The target was a DUF551 domain-containing protein, of which this sequence may be a single domain: MSKWIKCSEMLPGNGCTDKEFLVYETLNNAVQHDYYIVPDDGRKPFWNHYGKYVTHWMPLPEPPQE

The starting binder was a nanobody (VHH), numbered sequentially along its chain: QVQLQESGGGLVQAGGSLRLSCAASGRTISGYRMGWFRQAPGKEREFVATVFANGAVVVYADFVKGRFTLSRDNAKNMVYLQMNSLKPEDTAVYYCGARHISSLESGIKAYAYWGQGTQVTVSS

Predicted starting complex, target first:
């Protein structure tokens, strides 16, 4: 069973670039999906849509297989 | 092995526009984040813009301020940088680069493949 990862404890690392995650964000108090952006110019990493409001994340499940 | 070739540079007056192209060969770019960097004389190569391999996100340097638009066409193995409202400080050699999405490096070090660059000169 997947569990939420607190952003205060761990953020996505290198090798997770260009990937979308499930996020919990406090602007709307909702589960969303978002990209974690690590800019190529050395700026601080950020969540693309929900920014500082993301408190938790987890990997997206793989698509169903038929 | 990805080979990259930039084109579309030239001389333009301030306020003008240019469209840079990056043609890739040897391998499809569908597994690569593609970016544009630029280098003015006496300066280090600096980030301009990057687009995710799937095209879903584009990240721009702060100095772009909405003037440039980066896009990719994976079917044609092409990357484009539309540059509008050009300023003299945009004068530089512009380089197309590719980084594989599985790279464990960060920043410019992650870019394994580069073109030879195309000169953009913006007169005041």
């Amino acid at each position: 069973m997947s569990k939420w990862i607190k952003c205060s404890e761990m953020l996505p690392g290198n090798g997770c670039t260009d990937k979308e995650f499930l996020v919990y964000e406090t602007l709307n108090n909702a589960v969303q999906h978002d990209y974690y952006i690590v800019p190529d110019d050395g700026r601080k990493p950020f969540w693309n849509h929900y920014g500082k409001y993301v408190t938790h994340w987890m990997p997206l499940p793989e698509p169903p297989q038929e | 092995q990805v080979q990259l070739q930039e084109s579309g540079g030239g001389l333009v007056q301030a306020g003008g526009s240019l469209r840079l192209s990056c043609a890739a060969s040897g391998r499809t770019i569908s597994g690569y984040r593609m970016g544009w960097f630029r280098q003015a004389p006496g300066k280090e190569r600096e980030f301009v813009a990057t687009v995710f391999a799937n095209g879903a996100v584009v990240v721009y340097a702060d100095f772009v301020k909405g003037r440039f638009t980066l896009s990719r066409d994976n079917a044609k193995n092409m990357v484009y940088l539309q540059m509008n409202s050009l300023k003299p400080e945009d004068t530089a050699v512009y380089y197309c680069g590719a980084r594989h999405i599985s790279s464990l490096e960060s920043g410019i070090k992650a870019y394994a493949y580069w073109g030879q660059g195309t000169q953009v000169t913006v007169s005041s």

All structures and binding outcomes described here were predicted by computation, and none was measured.

The first mutant, p.Leu104Ser/p.Ser106Lys, ranked about level with the starting design, which remained the reference. Both positions lay in the binder's CDR3. Residue 104 made a backbone hydrogen bond with Asn14 in a target loop whether it was leucine or serine, as suits a bond that needs no particular side chain. Lys106, like the serine before it, only grazed Asn14, so its charge found no evident use.

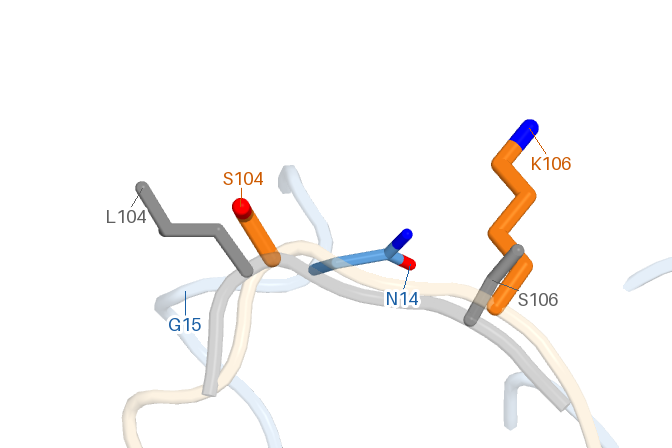
Close-up of p.Leu104Ser/p.Ser106Lys with target Asn14 and Gly15, with old side chains in gray, new ones in orange and target residues in blue. Only one of the repeated predictions is pictured each time, with dashes for its possible hydrogen bonds; only those that persist from model to model count as bonds in the text.

In CDR2, p.Asn54Ser/p.Ala56Asp was predicted to diminish binding and was dropped. Ser54 retained the hydrogen bond from Asn54 to Tyr35, on a target strand. Asp56 lay against that tyrosine as the alanine had, and also hydrogen-bonded to it. These contacts did not explain the setback. Partly burying a carboxylate near an acidic target surface may have cost more than the new bond returned, but neither substitution was tested alone.

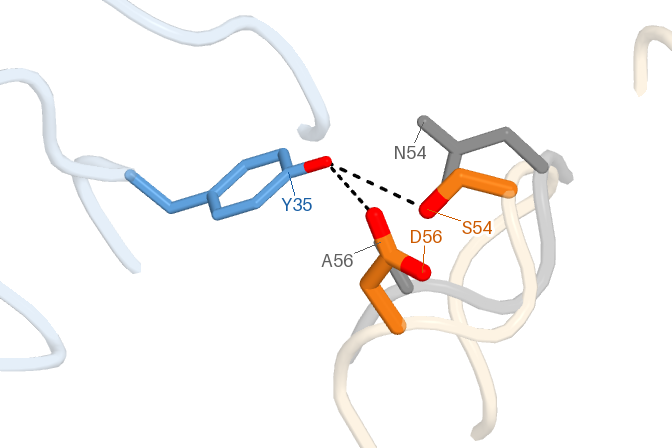
Close-up of p.Asn54Ser/p.Ala56Asp with target Tyr35.

The CDR3 substitution p.Ser102Asn left the prediction essentially unchanged and was not retained. Ser102 had only brushed target Gly15, and the asparagine had no lasting contact with the target. Exchanging small polar residues at the rim of the interface apparently mattered little.

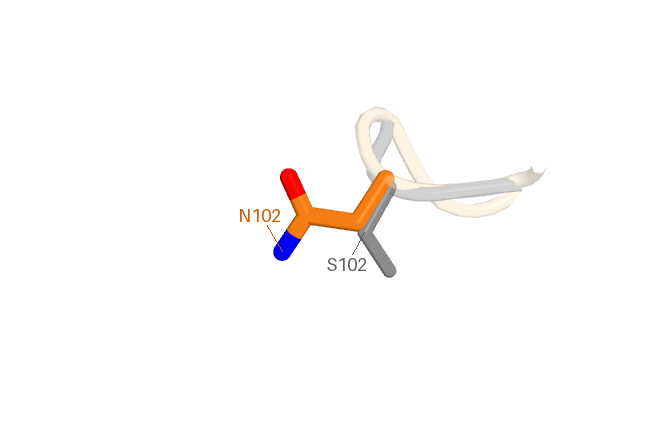
Close-up of p.Ser102Asn, with no target residue near enough to be drawn.

The mutant p.Phe52Ser/p.Arg99Thr came out behind in the prediction. In the reference, Phe52 of CDR2 rested on the target strand residues Asp18, Tyr35 and Ile37, whereas the much smaller serine scarcely reached Asp18. In CDR3, Arg99 had formed a salt bridge with the target loop residue Asp40, and threonine made no persistent contact. Elsewhere, binder Gly107 gained a backbone hydrogen bond to Asp40, and Leu104 lost its bond to target Asn14. The loss of nonpolar surface, of the charge pair, or of both could have been responsible. Neither substitution was kept.

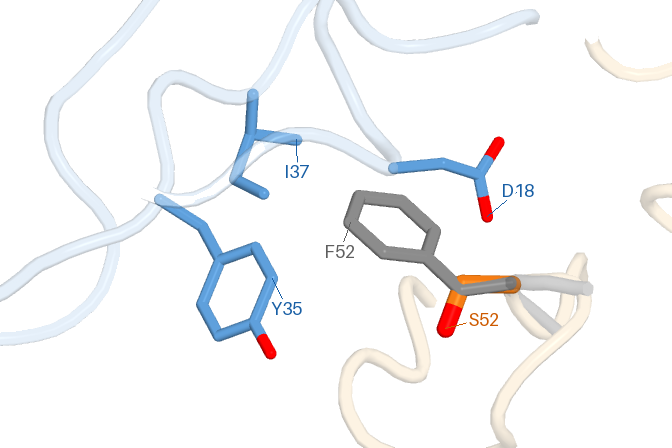
Close-up of p.Phe52Ser with target Asp18, Tyr35 and Ile37.

With p.Ser106Thr, the ranking stayed about the same, and so did the reference. The added methyl group turned a glancing contact between this CDR3 residue and target Asn14 into closer packing, but the snugger fit brought no clear predicted benefit.

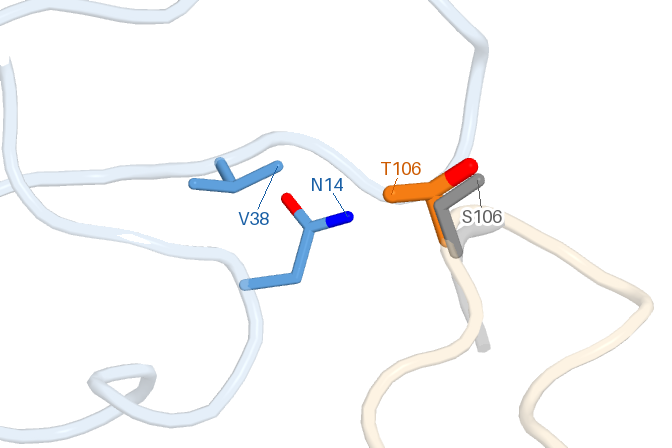
Close-up of p.Ser106Thr with target Asn14 and Val38.

The pair p.Arg33Leu/p.Val59Tyr came out even in the prediction and was not carried forward. Arg33, in CDR1, had lain against target Asp18 and formed salt bridges with both Asp18 and Asp40. Leucine gave these up and leaned on target Thr17 instead. In CDR2, Val59 had been at the edge of contact with target Ile37 and Arg43. The longer tyrosine settled against Ile37 and Pro39 and hydrogen-bonded to Asp40, including its backbone. A gain at position 59 may therefore have offset a loss at position 33, although this mutant could not separate the two.

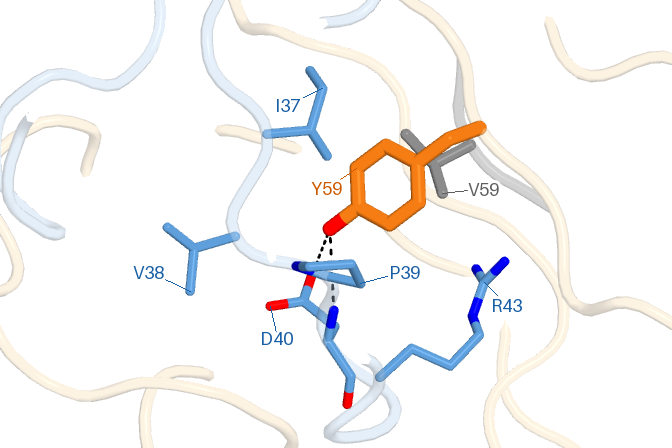
Close-up of p.Val59Tyr with target Ile37, Val38, Pro39, Asp40 and Arg43.

The mutant p.Arg33Met/p.Glu105Arg ranked worse than the reference and was discarded. Methionine, long but uncharged, lost the salt bridges to target Asp18 and Asp40 and only skimmed Thr17 and Asp18. In CDR3, Glu105 had had marginal contact with target Asn14, and its arginine replacement found no steady partner. Packing against target Ile37 shifted from binder Val57 to Val59, while binder Gly107 gained a backbone hydrogen bond to Asp40 and Leu104 lost its own to Asn14. A plausible reading was that positive charge elsewhere on the binder could not stand in for an arginine placed between the aspartates.

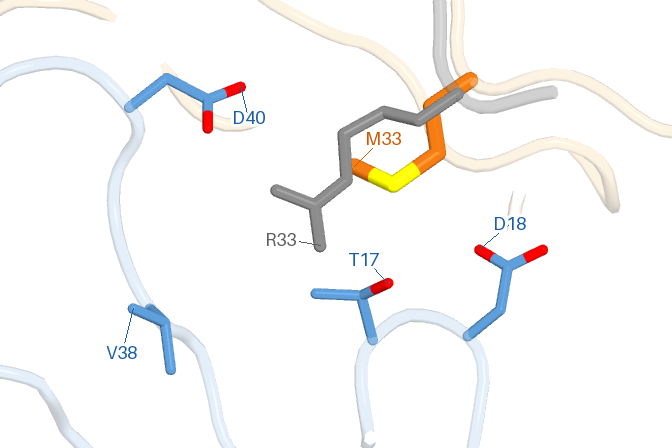
Close-up of p.Arg33Met with target Thr17, Asp18, Val38 and Asp40.

For p.Thr50Glu/p.Ile108Thr, the prediction was greatly diminished binding, and the reference stood. The mutant could not be placed on the target reliably, so only the old contacts offered guidance. Thr50 of CDR2 had hydrogen-bonded to target Asp40, and Ile108 of CDR3 had lightly touched the same residue. Glutamate at position 50 would have set one carboxylate beside another, making repulsion a likely cause, though a contribution from Thr108 was not excluded.

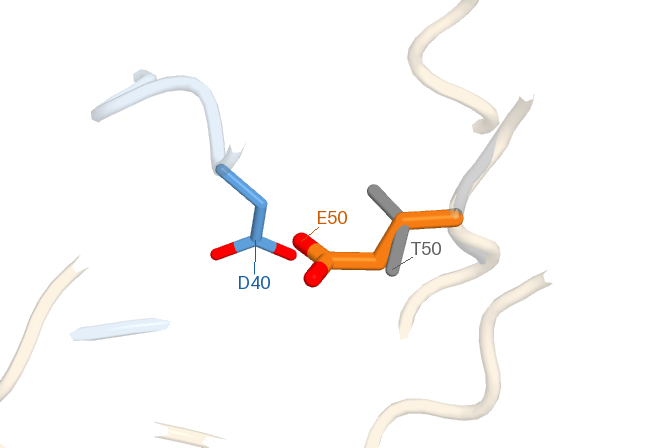
Close-up of p.Thr50Glu with target Asp40, the mutant being laid onto the reference pose.

The mutant p.Val57Trp/p.Leu104Ile came out far behind in the prediction and was rejected. Its binding mode was too uncertain to assign contacts. Val57, in CDR2, had fitted against target Tyr35 and Ile37, where a bulky indole may not have had room. Isoleucine could in principle have kept the backbone hydrogen bond from position 104 to target Asn14, as serine had. That made Trp57 the likelier cause, without establishing it.

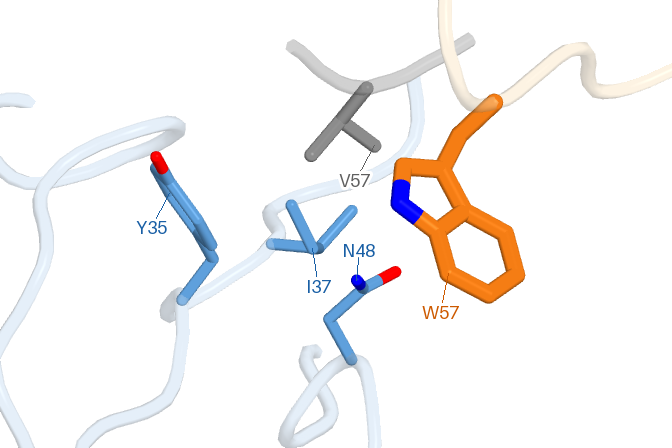
Close-up of p.Val57Trp with target Tyr35, Ile37 and Asn48.

The combination p.Phe52Ile/p.Leu104Tyr was predicted to boost binding and became the reference. Ile52 kept the packing against target Asp18 and Tyr35 but no longer reached Ile37. Tyr104 lay against target Gly15, and the backbone hydrogen bond to Asn14 disappeared. Binder Ala53 also lost its backbone hydrogen bond to Asp18, and Ile101 its packing on that residue. With so much contact given up, the improvement was not evident from the contacts themselves. A compact hydrophobic residue at position 52 may have let the surfaces seat better, but this mutant did not apportion the credit.

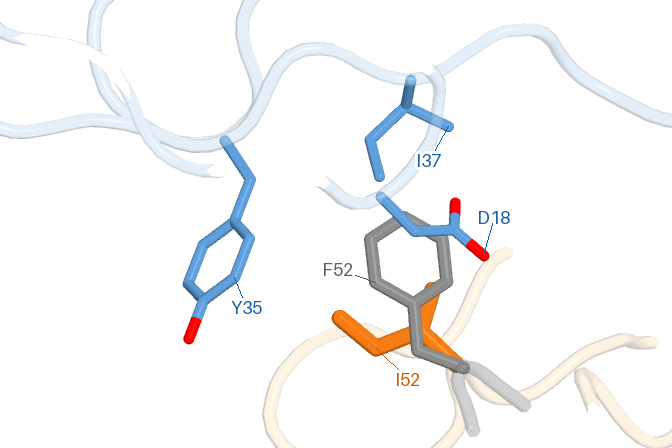
Close-up of p.Phe52Ile with target Asp18, Tyr35 and Ile37.

On that background, p.Arg99Tyr/p.Ser106Thr ranked better, and both substitutions were carried forward in a new reference. Tyr99 gave up the arginine's salt bridge with target Asp40 and made only light contact with Thr17 and Asp40. Thr106 pressed against target Asn14 and Val38, which the serine had merely grazed. The salt bridge from position 99 was thus dispensable in this setting. Because p.Ser106Thr alone had been neutral, the tyrosine may have contributed, but that earlier test used a different background and the tighter packing at position 106 could also have counted.

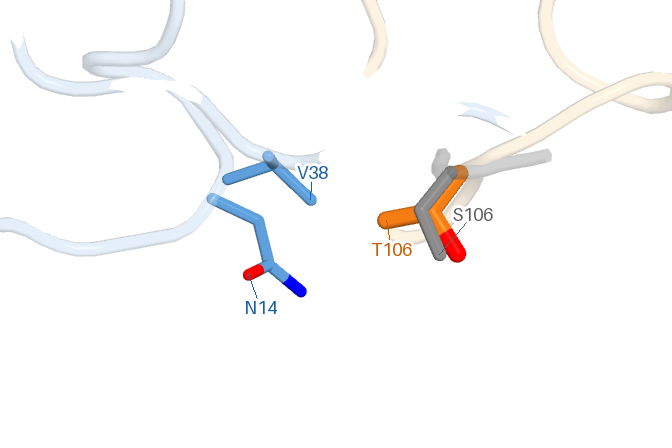
Close-up of p.Ser106Thr with target Asn14 and Val38.

The single substitution p.Thr50Asp ranked far worse, yielded no dependable model of the complex, and was not kept. In the reference, Thr50 both hydrogen-bonded to target Asp40 and sat closely against it. Aspartate is similar in size, so charge was a more probable explanation than bulk. Together with the glutamate mutant, this suggested that the binder could not tolerate an acid facing Asp40.

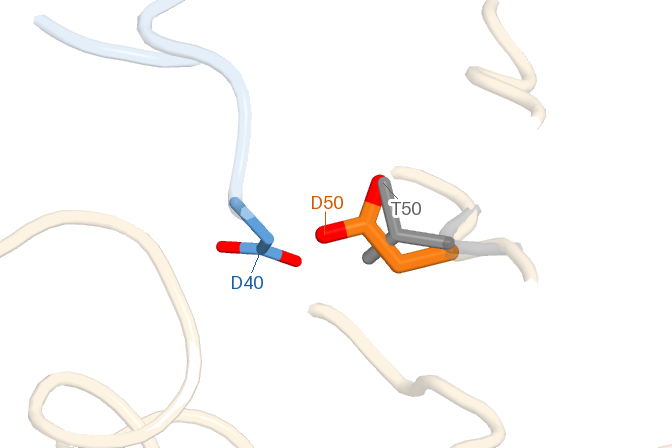
Close-up of p.Thr50Asp with target Asp40, the mutant being laid onto the reference pose.

The reversion p.Tyr104Leu made no appreciable difference to predicted binding, and Tyr104 stayed. By this stage neither residue at position 104 held a stable contact with the target. This indifference pointed to Ile52 as the more likely source of the earlier gain from p.Phe52Ile/p.Leu104Tyr.

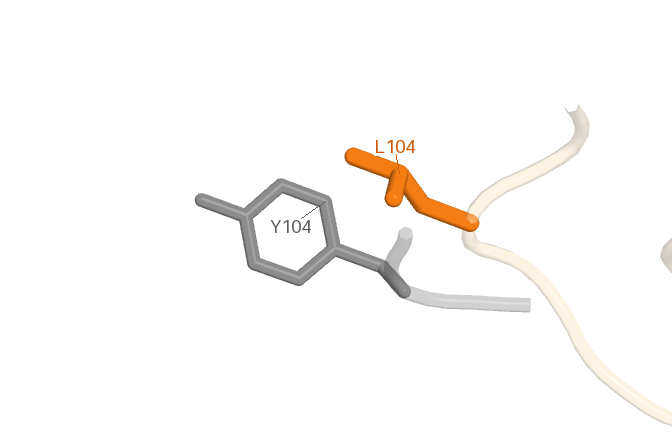
Close-up of p.Tyr104Leu, with no target residue near enough to be drawn.

The mutant p.Val57Ile/p.Gly107Ser was predicted to diminish binding sharply and was set aside, with no trustworthy placement on the target. In the reference, Val57 nestled against target Tyr35, Ile37 and Asn48, and Gly107 of CDR3 passed close to target Pro39 and Asp40. Even a little extra bulk might have crowded either site, and replacing glycine also restricts the backbone shapes a loop can adopt. Both enlargements of Val57 had now accompanied large predicted losses, though each came with a second substitution.

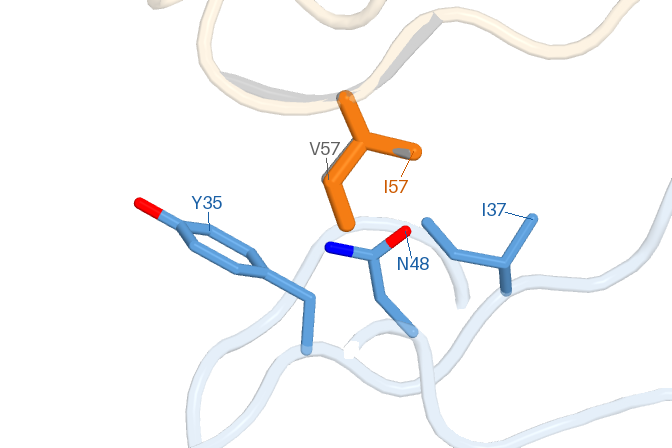
Close-up of p.Val57Ile with target Tyr35, Ile37 and Asn48, the mutant being laid onto the reference pose.

The substitution p.Thr50Leu came out ahead in the prediction and was adopted as the reference. Leucine could not make the threonine's hydrogen bond to target Asp40, but it still lay against that residue. As the only change, it showed that the bond was not required. The larger, neutral side chain may have filled the space beside Asp40 better, while binder Arg33 and Tyr111 supplied polar partners for the carboxylate. This reading also fitted the poor ranking of both acidic residues at position 50.

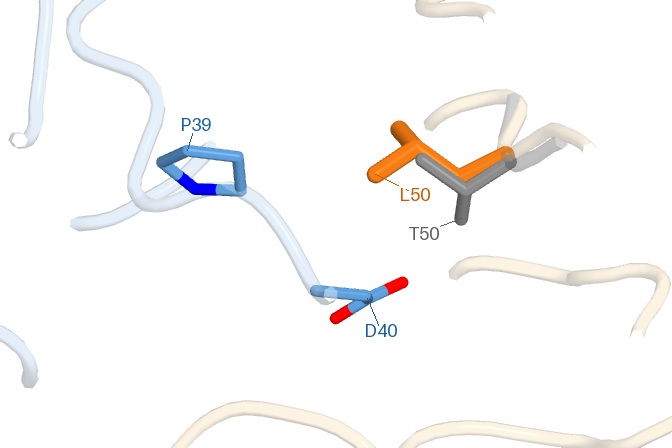
Close-up of p.Thr50Leu with target Pro39 and Asp40.

The pair p.Arg33Asn/p.Ile101Ser fell far behind in the prediction and was dropped. No reliable arrangement of the complex emerged. In the reference, Arg33 formed salt bridges with target Asp18 and Asp40 and hydrogen bonds to Thr17 and the backbone of Val38. Ile101 of CDR3 only brushed target Gly15, Thr17 and Asp18. Asparagine can form hydrogen bonds but has neither the reach nor the charge of arginine, so position 33 was the more probable source of the loss.

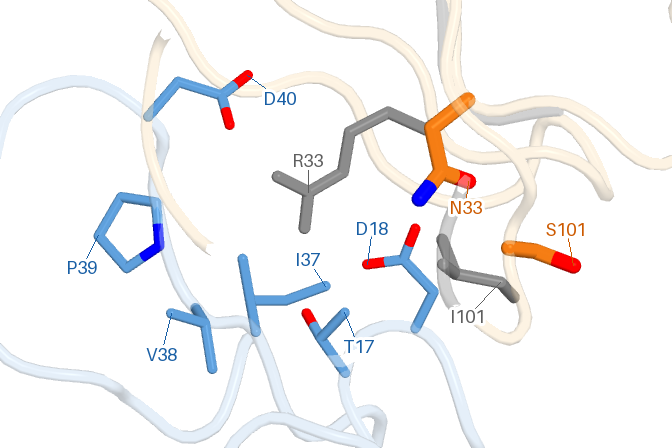
Close-up of p.Arg33Asn/p.Ile101Ser with target Thr17, Asp18, Ile37, Val38, Pro39 and Asp40, the mutant being laid onto the reference pose.

On its own, p.Arg33Ile ranked far worse, so the arginine was retained. This mutant also lacked a credible binding mode, and here the effect belonged to position 33 alone. An aliphatic side chain could replace none of the arginine's polar interactions and presumably left the target aspartates poorly compensated. Leucine had been tolerated earlier, but only alongside Tyr59 and while binder Arg99 and Thr50 were still available to Asp40.

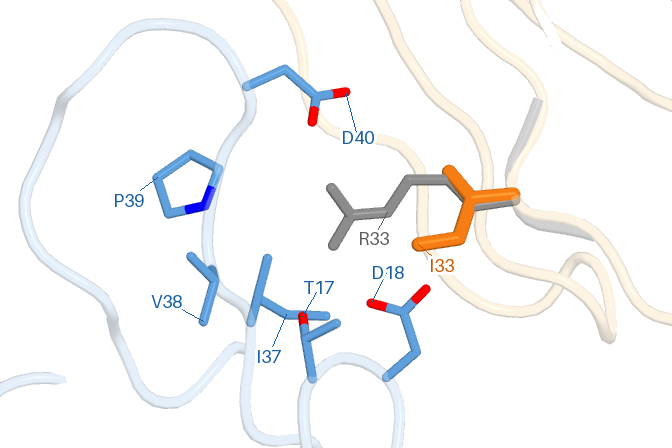
Close-up of p.Arg33Ile with target Thr17, Asp18, Ile37, Val38, Pro39 and Asp40, the mutant being laid onto the reference pose.

The reversion p.Ile52Phe was predicted to diminish binding greatly, and Ile52 was kept. Phenylalanine again reached target Ile37 as well as Asp18 and Tyr35. Binder Ala53 regained its backbone hydrogen bond to Asp18, Ile101 regained its packing there, and Tyr99 hydrogen-bonded to target Thr17. In exchange, binder Arg33 lost its hydrogen bond to Thr17, Phe37 its contact with target Asp40, and Val59 its contact with target Phe46. The larger ring seemed to favor the Asp18 side of the site at the expense of the fit around Asp40 and Phe46. Whatever the mechanism, this isolated change confirmed a predicted preference for isoleucine in this background.

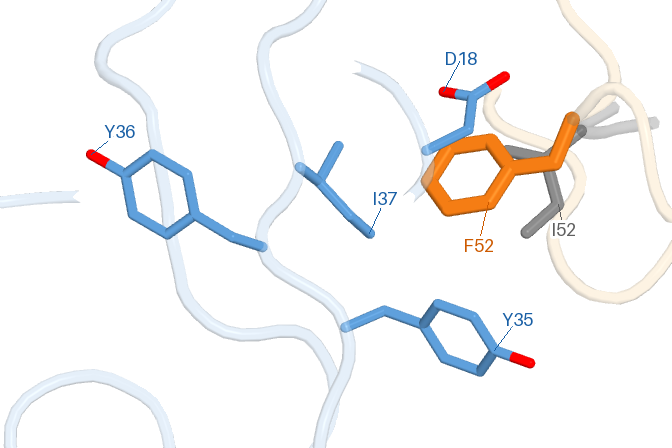
Close-up of p.Ile52Phe with target Asp18, Tyr35, Tyr36 and Ile37.

The best design overall carried p.Thr50Leu/p.Phe52Ile/p.Arg99Tyr/p.Leu104Tyr/p.Ser106Thr. It ranked far better than the starting nanobody, and its interface was predicted with confidence.

Its sequence was: QVQLQESGGGLVQAGGSLRLSCAASGRTISGYRMGWFRQAPGKEREFVALVIANGAVVVYADFVKGRFTLSRDNAKNMVYLQMNSLKPEDTAVYYCGAYHISSYETGIKAYAYWGQGTQVTVSS

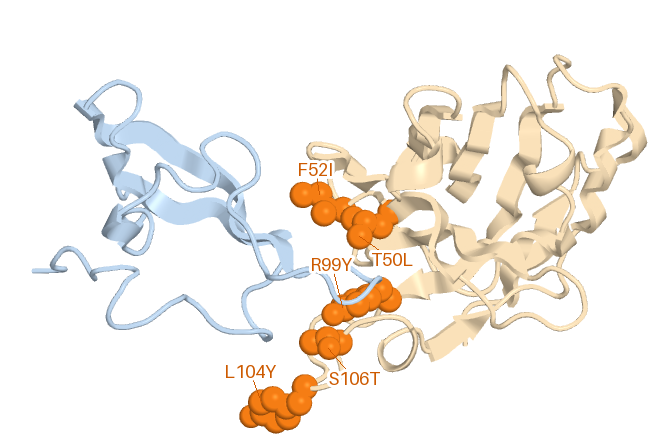
The whole final complex, with the target in pale blue, the binder in pale orange and side chains that differ from the start as orange spheres.

Taken together, the predictions favored a binder organized around target Asp18 and Asp40. Arginine at binder position 33 bridged these acids and also bonded to target Thr17 and Val38. Around Asp40, the best design placed the binder's framework residues Phe37 and Phe47, a hydrophobic Leu50 and a hydrogen-bonding Tyr111, while the backbone of Tyr60 engaged target Arg43. On the strand surface around target Tyr35 and Ile37, the favored binder side chains were compact and mostly nonpolar: Ile52, Ala56 and Val57, with Asn54 bonding to the tyrosine and Val59 meeting target Phe46 nearby. In CDR3, Tyr99 against target Thr17 and Thr106 against Asn14 and Val38 were favored as a pair, whereas positions 102 and 104 appeared permissive.

The clearest things to avoid, according to the predictions, were an acid at binder position 50, loss of Arg33 without another partner for the target aspartates, and phenylalanine at position 52 in the final background. Serine at position 52, aspartate at 56 and added bulk at 57 or 107 were also suspect, though each was seen only in a double mutant.